# Antibody mutations at a hydrophobic patch on a Thermotogae protein

A phenylalanine on a short loop between helical segments marks this site on the polyhydroxyalkanoic acid system protein from Thermotogae. Around it lie leucines, alanines, a methionine and an arginine.

Target sequence: MKELSVIIEHTLGIEEAIKRLNKKIEELKSEYEGKFALDSTWEDDSLRFRLKAAGMKTEGSVKFADSTVTLSGKLPLTLAAFRGRIESTLRAELLKVLCDCD

Starting antibody Fv: VH: QVQLQESGPGLVKPSQTLSLTCSFSGFSLSEGFVLIGWIRQPSGKGLEWLAHINADDYKAYNPSLKSRLTISKDTSKNQVSLKITSVTAADTAVYFCARFLVIQPEESSWGQGTLVTVSS VL: DIQMTQSTSSLSASVGDRVTITCRASQSVDNYLNWYQQKPGKAVKLLIYWASNLASGVPSRFSGSGSGTDYTLTISSLQQEDFATYFCQQFYDTPYTFGQGTKLEIK

A model of the two together, with the target as the first chain:
């Protein structure tokens, strides 16, 4: 397993950041119902998760703060070869969710 | 359609360097989650994974052969190459390149293979 | 290194038979396991990925099962075109090792 970390700065405040990410997660669960298994639990301002899709498993956490969101995770060795692309994609998608722009 | 084709020297003398090229078409190495790997099979024996590479120059080698192996790519030519130094008769095998899709493994595919014989 | 063992090197069977080929890993590979078919003069073909999923274009008579260290490939009703050599491969950790192969011969 190899680690990845993505940090996003935002201007939303912690409560709005949590609200938006929860909404996105629920949209993905509905849109891709039956395509993946996601287990998550809250621990203070952190969301711990375990994701399984097509036999691949990953786990990690999302930590929320007033001006940042930090996604941390562990990748199977075959995905570690693509850490940079995975991080870039996650950064782009998280920026879309946490953007205060129109 | 996706195609991979190995090319190599056919015959190599002991102690020389074996050079192999995988030429591929129907996909770009930089699109998706693609690994190009090399696998070999000595006559009447099993398959041995040698190395793989992706578009970002992430490289992995079989540890038992790592000191003799070099994998490289030329993205503009859609080619991946493997060099094996200091060859012996034990390196006589059919050499395959293969496309491994990490996210969509159901679409993974192999080349036909090329025979390399190490003989004096 | 994770060793993959296919204890049977050769099997003989008739068209219509149910055939089972086994593969054992020296440690758990957590379903990171592929099955391949190799025929003379043809490219190696992926049959099963992640232990139990059929690859594109593979007939439904092929199936994979198992977990941990013990995995099986099953052909539910053997066809003439199924004579070939079958390999397992783990992709849990490098080197991504293969089993020795099981040659399936049609009587």
């Amino acid at each position: 397993m190899k680690e990845l970390s993505v940090i996003i700065e935002h201007t939303l405040g912690i409560e709005e950041a949590i609200k938006r990410l929860n909404k996105k997660i629920e949209e993905l669960k509905s849109e891709y119902e039956g395509k993946f298994a996601l287990d998550s639990t809250w621990e203070d301002d952190s969301l711990r998760f375990r994701l399984k899709a097509a036999g691949m498993k990953t786990e990690g956490s999302v930590k929320f703060a007033d001006s940042t969101v930090t996604l941390s995770g562990k990748l199977p060795l075959t995905l570690a070869a693509f850490r940079g692309r995975i991080e870039s994609t996650l950064r782009a998608e998280l920026l879309k969710v946490l953007c205060d722009c129109d | 359609q996706v195609q991979l084709q190995e090319s190599g020297p056919g015959l190599v003398k002991p102690s020389q360097t074996l050079s192999l090229t995988c030429s591929f078409s129907g996909f770009s190495l930089s699109e998706g989650f693609v690994l190009i790997g090399w696998i070999r099979q000595p006559s009447g024996k099993g398959l041995e994974w040698l190395a793989h590479i992706n578009a970002d120059d992430y490289k992995a080698y079989n540890p038992s052969l790592k000191s003799r192996l070099t994998i490289s790519k030329d993205t503009s030519k859609n080619q991946v190459s493997l060099k094996i130094t200091s060859v012996t008769a034990a390196d006589t095998a059919v050499y395959f390149c293969a496309r491994f899709l990490v996210i969509q493994p159901e679409e993974s595919s192999w080349g036909q293979g090329t025979l390399v014989t190490v003989s004096s | 290194d994770i060793q993959m063992t296919q204890s049977t090197s050769s099997l003989s069977a008739s068209v219509g038979d149910r055939v089972t080929i086994t593969c054992r890993a020296s440690q758990s590979v957590d379903n990171y396991l592929n099955w391949y078919q190799q025929k003379p003069g043809k490219a190696v073909k992926l049959l099963i990925y992640w232990a139990s999923n059929l690859a594109s274009g593979v007939p439904s008579r092929f199936s994979g099962s198992g977990s941990g260290t013990d995995y099986t490939l099953t052909i539910s009703s053997l066809q003439q075109e199924d004579f070939a050599t079958y390999f397992c491969q783990q992709f849990y950790d490098t080197p991504y090792t293969f089993g020795q192969g099981t040659k399936l011969e049609i009587k």

All structures and outcomes here are computed, and none has been checked by experiment. Numbering is sequential along each chain and follows no antibody scheme.

At the start, the heavy chain surrounds that phenylalanine, target F82, and reaches target R85. The light chain covers target A54 to K57 and P76 to T78. Each candidate is made from the incumbent, the best design so far, and compared with it.

## Candidate 1

Is predicted binding preserved, improved or reduced following heavy-chain I103V? It is preserved, and the incumbent stays. This CDR-H3 isoleucine only grazes target M56 and L79, as does valine, which also brushes target A54. Light-chain D93 gains packing against target L77, with no evident benefit.

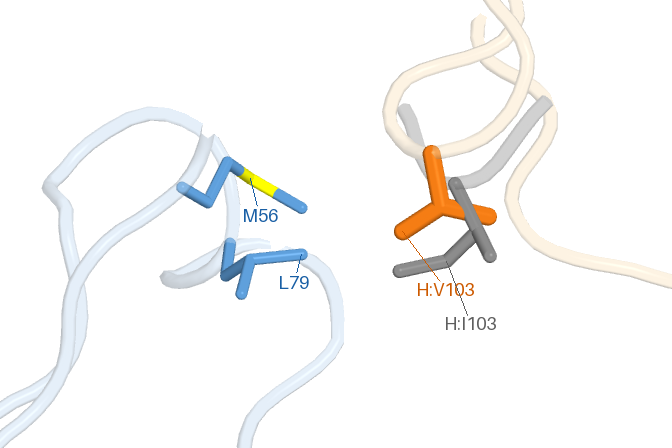
Heavy-chain I103V beside target M56 and L79, with the old side chain gray, the new one orange and target residues blue. These views use one predicted model apiece and draw its polar contacts as dashes; a bond that most other predictions lack is treated as absent in the text.

## Candidate 2

How does heavy-chain N54I change predicted affinity? It lowers it. The CDR-H2 asparagine hydrogen-bonds to the backbone of target A81 and rests against target F82. The variant cannot be placed reliably, but isoleucine's inability to make that bond is a likely cause.

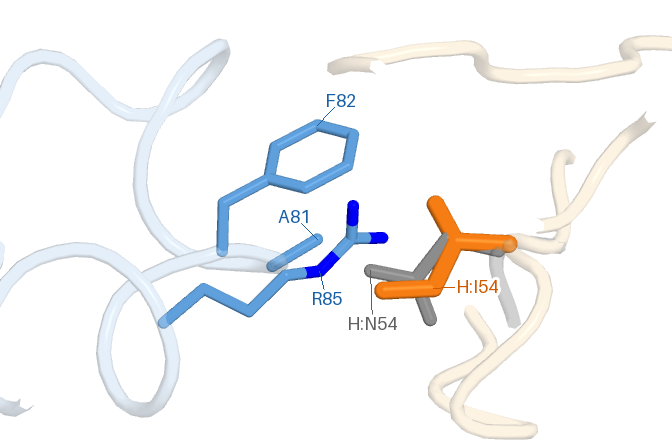
Heavy-chain N54I with target A81, F82 and R85.

## Candidate 3

Is the antibody predicted to bind better with heavy-chain L35N? No, worse. This CDR-H1 leucine lies against target F82, and the variant has no dependable pose. A polar amide is probably a poorer partner for the phenyl ring.

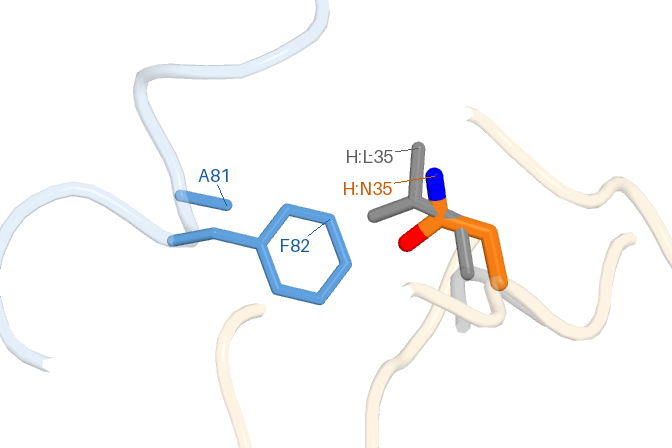
Heavy-chain L35N with target A81 and F82.

## Candidate 4

Is light-chain D93M expected to enhance or reduce affinity? Neither, so it is not kept. In CDR-L3, methionine packs against target L77, which aspartate only skims. Light-chain Y32 also shifts from target P76 to M56 and T78, but the added contact brings no net advantage.

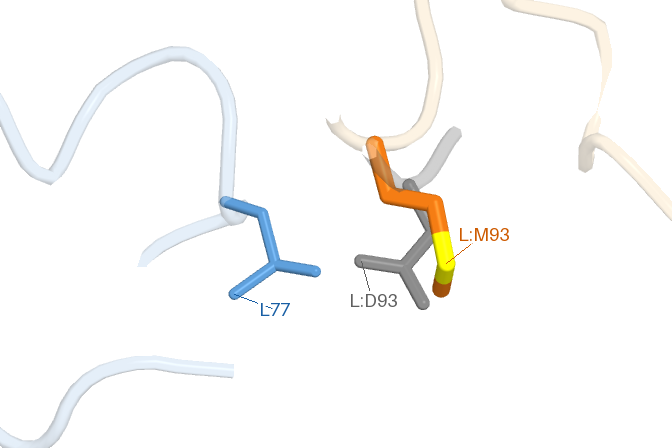
Light-chain D93M with target L77.

## Candidate 5

How does a variant with heavy-chain G32R and light-chain Y96Q bind compared with the incumbent? It is predicted to bind far more weakly. The CDR-H1 glycine makes a backbone hydrogen bond to target R85, while the CDR-L3 tyrosine lightly touches target L77 and T78. No reliable pose emerges. An arginine beside target R85 could bring crowding and charge repulsion, though neither mutation is tested alone.

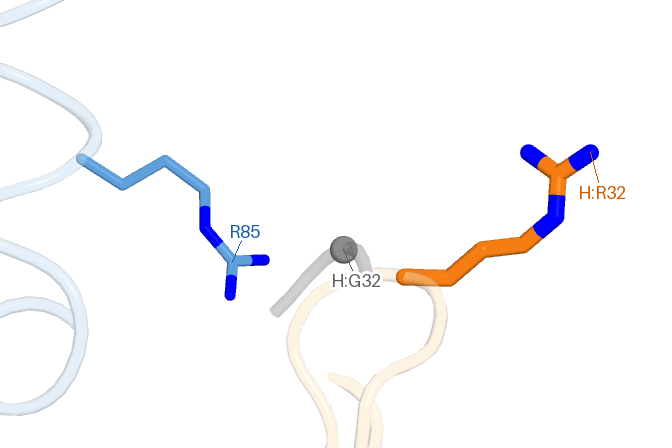
Heavy-chain G32R with target R85.

## Candidate 6

Should you expect heavy-chain L35D with light-chain Y92R to leave binding intact or change it? Expect a large change for the worse. The leucine sits against target F82, and the CDR-L3 tyrosine grazes target L77. The variant's placement is uncertain, but burying a charge beside the target's ring would be costly, in keeping with the asparagine result at that position.

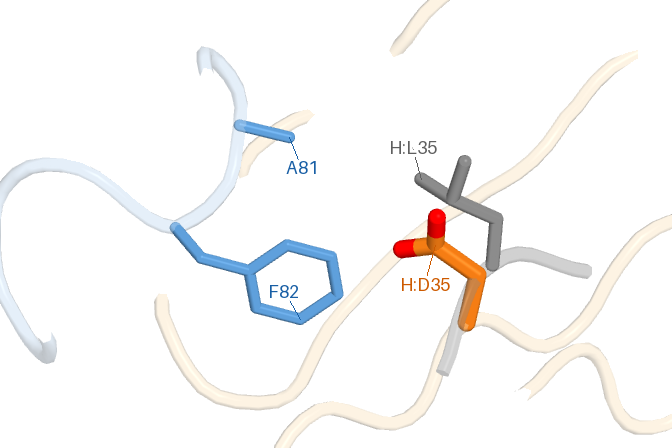
Heavy-chain L35D with target A81 and F82.

## Candidate 7

Is predicted binding preserved, improved or reduced following light-chain Y92R alone? It is reduced, though less than with heavy-chain L35D added, suggesting that both do harm. The tyrosine's faint contact with target L77 does not explain the loss, and the variant offers no trustworthy pose.

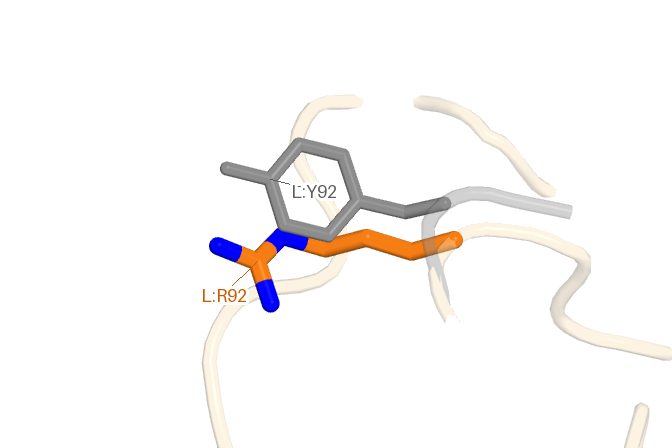
Light-chain Y92R, with no target residue close enough to be drawn.

## Candidate 8

How do heavy-chain V34I and I103V with light-chain Y96N change predicted affinity? They raise it, and this candidate becomes the incumbent. Heavy-chain position 34 in CDR-H1 still only brushes target F82, heavy-chain V103 remains peripheral, and light-chain N96 makes no steady target contact.

Elsewhere, light-chain Y32 moves from target P76 to M56 and T78, light-chain D93 settles against target L77, and light-chain D30 loses its salt bridge to target K57. The gain may come from subtle loop repositioning. Heavy-chain I103V was neutral alone, and no single mutation can take the credit.

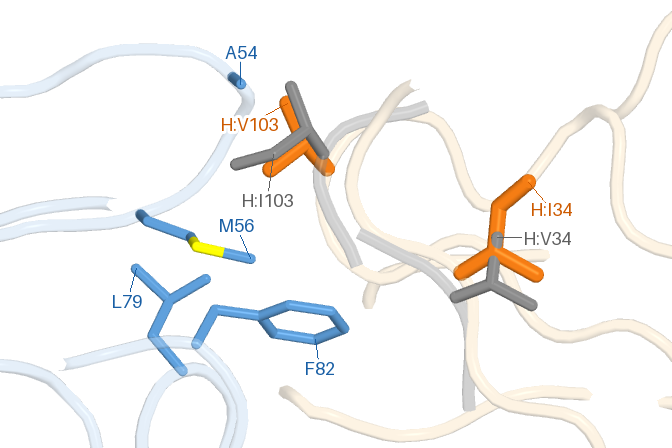
Heavy-chain I103V and V34I with target A54, M56, L79 and F82.

## Candidate 9

Is the antibody predicted to bind better with light-chain F91W and N96Y? Yes, and both are carried forward. In CDR-L3, the incumbent's phenylalanine only skims target T78, whereas tryptophan packs against both T78 and M56. The restored tyrosine lightly touches target T78. The larger indole plausibly bridges the target's strand and helix, although its effect is not isolated.

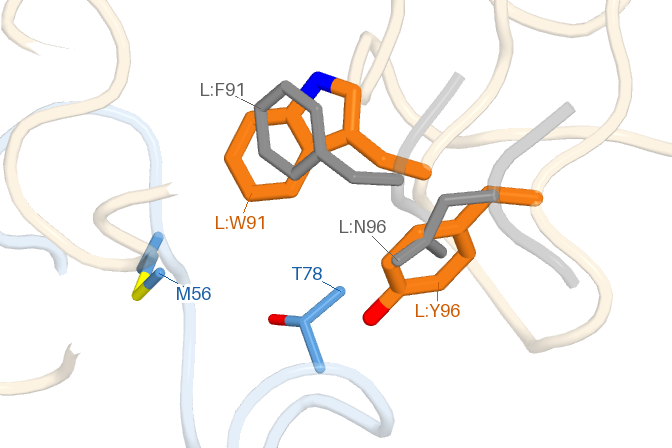
Light-chain F91W and N96Y with target M56 and T78.

## Candidate 10

Is heavy-chain F33L with light-chain W91Q expected to enhance or reduce affinity? It is expected to reduce it. The CDR-H1 phenylalanine spans target L79, F82 and I86, of which leucine keeps only F82. Glutamine gives up the tryptophan's packing and just grazes target T78. Light-chain W50 also loses target M56, while heavy-chain V103 gains target A54. Losing either ring could account for the decline.

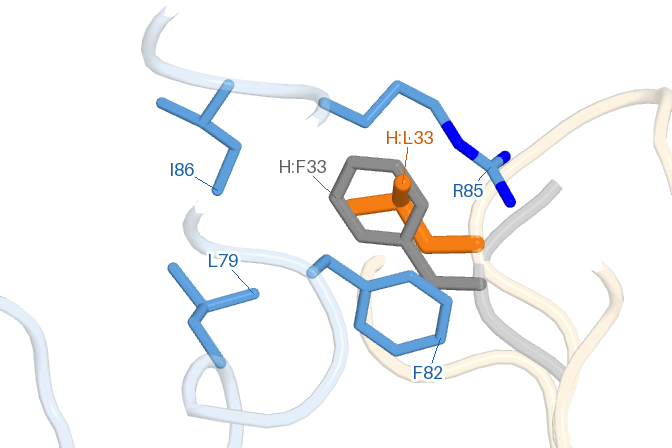
Heavy-chain F33L with target L79, F82, R85 and I86.

## Candidate 11

How does a variant with heavy-chain V102F and light-chain W50N compare with the incumbent? Its modelled binding is far weaker. In CDR-H3, phenylalanine meets target T78, L79 and F82, just as valine does. In CDR-L2, tryptophan covers target A54, G55 and M56, while asparagine packs only against G55 and hydrogen-bonds to the A54 backbone.

Light-chain W91 gains a backbone hydrogen bond with target T78, but packing elsewhere against target T78, L79 and A80 thins. Lost tryptophan surface, crowding by phenylalanine or both may be responsible.

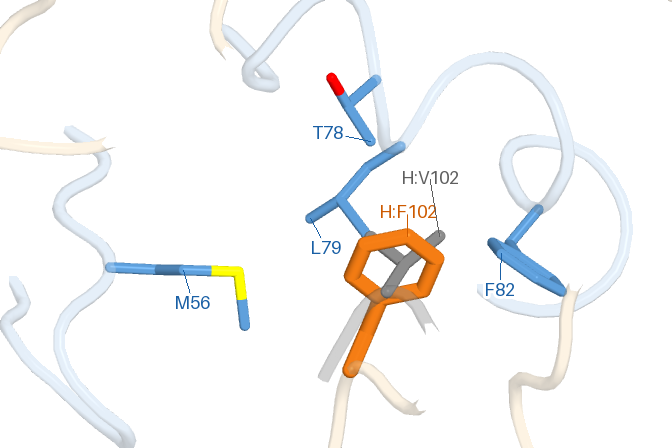
Heavy-chain V102F with target M56, T78, L79 and F82.

## Candidate 12

Should you expect heavy-chain F33V and N54W to leave binding intact or change it? Expect it to become much worse. The phenylalanine covers target L79, F82 and I86, and the asparagine bonds to the backbone of target A81. With no credible pose for the variant, the cause is an inference: valine offers less surface, and tryptophan may not fit where the small amide does.

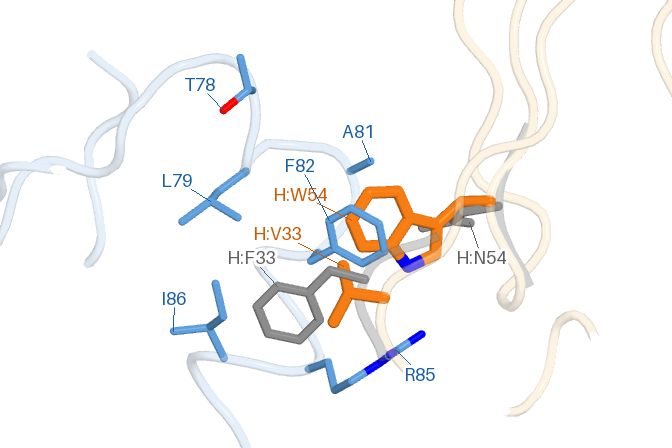
Heavy-chain F33V and N54W, laid onto the incumbent's pose, with target T78, L79, A81, F82, R85 and I86.

## Candidate 13

Is predicted binding preserved, improved or reduced following heavy-chain Y58L and V102I? It is greatly reduced. The CDR-H2 tyrosine lies over target A80 and A81, and the valine nestles among target T78, L79 and F82. The variant cannot be positioned with confidence. Removing the flat ring or enlarging a snug side chain could each be costly.

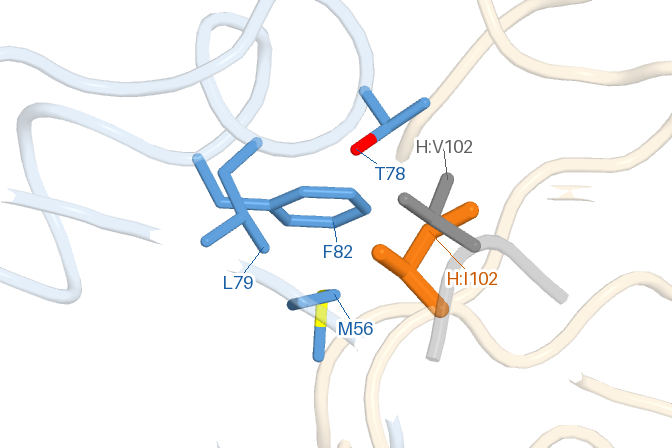
Heavy-chain V102I with target M56, T78, L79 and F82.

## Candidate 14

How does light-chain D93E change predicted affinity? It lowers it. Aspartate now packs against target L77, which glutamate hardly reaches. Heavy-chain F33 and Y58 also lose target L79 and A80, respectively. Methionine was tolerated here in the starting design, so the trouble may be the relocated charge more than the added length.

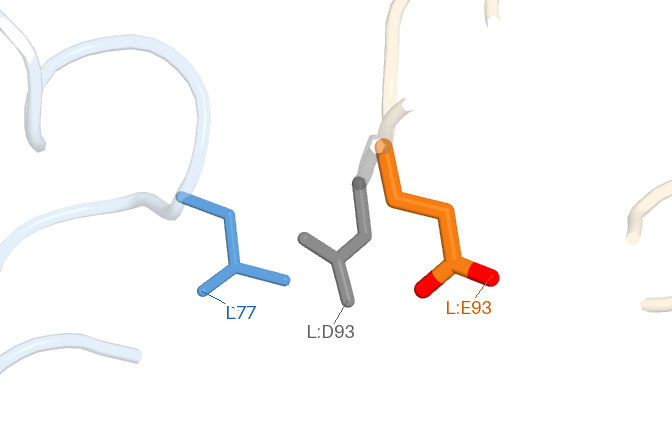
Light-chain D93E with target L77.

## Candidate 15

Is the antibody predicted to bind better with heavy-chain D56E? Yes, and this candidate becomes the incumbent. Both acids form a salt bridge from CDR-H2 to target R85, but with glutamate, heavy-chain F33 also packs against that arginine. The extra methylene may let the arginine lie against the ring while keeping its charge partner.

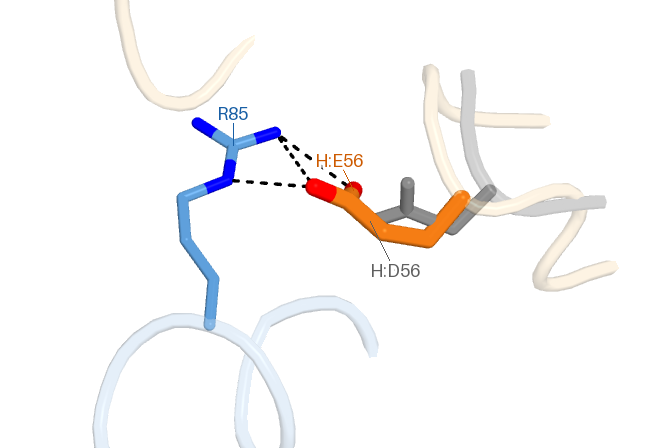
Heavy-chain D56E with target R85.

## Candidate 16

Is heavy-chain N54T with light-chain W91Y expected to enhance or reduce affinity? It is expected to reduce it sharply. Threonine still touches target F82 but lacks the hydrogen bond to target A81. Tyrosine keeps target T78 and trades packing against target M56 for a bond to the G55 backbone. Either loss could matter, and renewed polar contacts from light-chain D30 and Y32 to target K57 do not compensate.

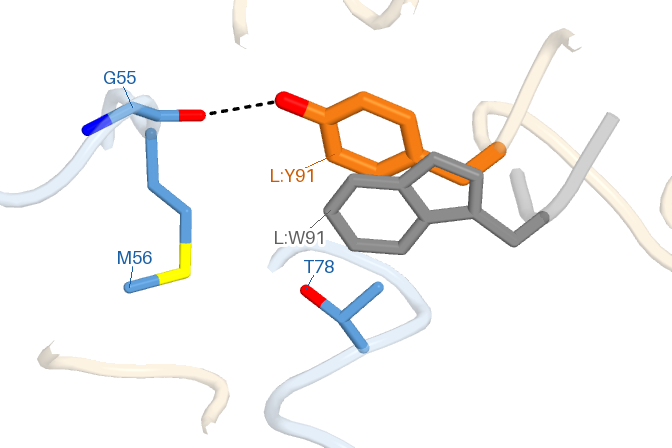
Light-chain W91Y with target G55, M56 and T78.

## Candidate 17

How does the light-chain W50Q variant bind compared with the incumbent? It is predicted to bind far more weakly. Tryptophan covers target A54, G55 and M56 and now also hydrogen-bonds to the A54 backbone. Glutamine packs and bonds only at target G55, and other packing against target T78, A80 and R85 falls away even as contacts to K57 return. This stretch seems to need a broad ring, which fits the earlier asparagine variant too.

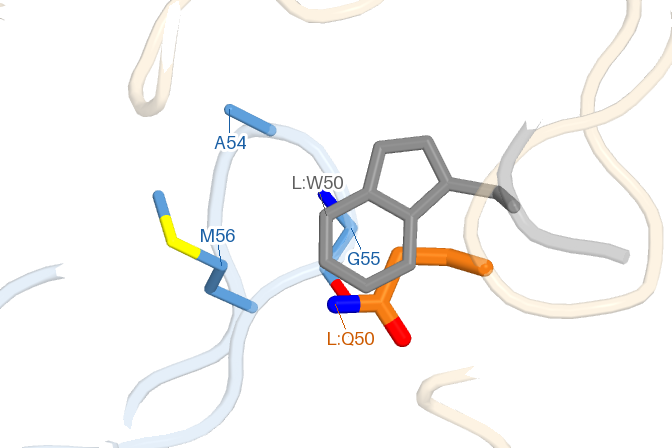
Light-chain W50Q with target A54, G55 and M56.

## Candidate 18

Should you expect light-chain Y32I to leave binding intact or change it? Expect a steep decline. The CDR-L1 tyrosine rests on target M56 and T78, while isoleucine merely brushes T78. Heavy-chain V102 and light-chain W91 also lose target M56, suggesting that the tyrosine helps organize the packing around this methionine.

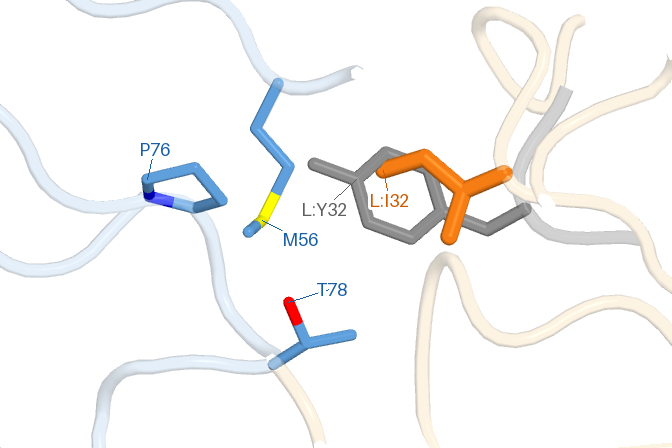
Light-chain Y32I with target M56, P76 and T78.

## What this target wants

The best design overall is candidate 15: VH: QVQLQESGPGLVKPSQTLSLTCSFSGFSLSEGFILIGWIRQPSGKGLEWLAHINAEDYKAYNPSLKSRLTISKDTSKNQVSLKITSVTAADTAVYFCARFLVVQPEESSWGQGTLVTVSS VL: DIQMTQSTSSLSASVGDRVTITCRASQSVDNYLNWYQQKPGKAVKLLIYWASNLASGVPSRFSGSGSGTDYTLTISSLQQEDFATYFCQQWYDTPYTFGQGTKLEIK

It differs from the start by heavy-chain V34I, D56E and I103V and light-chain F91W. Its predicted binding is far better than the start's, and its modelled interface is moderately confident.

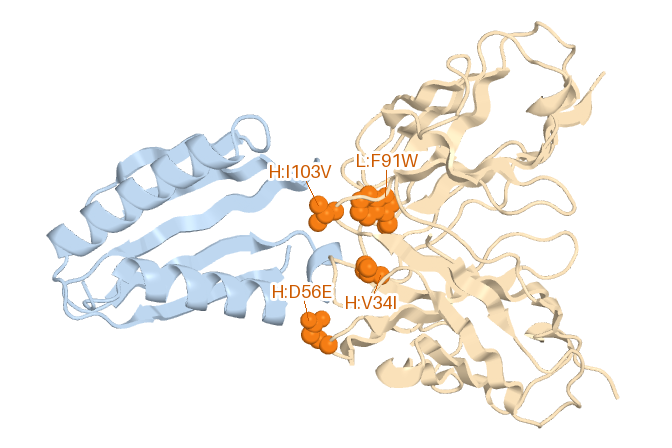
The final complex, with the target pale blue, the binder pale orange and side chains that differ from the start as orange spheres.

Around target F82, the predictions favor close hydrophobic packing from heavy-chain F33, L35 and V102, with the small amide of heavy-chain N54 bonding to the target backbone and heavy-chain Y58 covering the adjacent alanines. The evidence for heavy-chain F33, Y58 and V102 comes only from paired mutations. At target R85, the predictions favor glutamate at heavy-chain 56, alongside the backbone hydrogen bond from heavy-chain G32.

Around target M56 and T78, they favor large aromatics: light-chain Y32 and W50, each tested alone, and probably light-chain W91. Contacts to target K57 appear dispensable.

The predictions disfavor polar residues at heavy-chain 35, replacement of heavy-chain N54, arginine at light-chain 92 and glutamate at light-chain 93. They also disfavor trading the interface's broad rings for smaller side chains, even when the replacement makes a new hydrogen bond.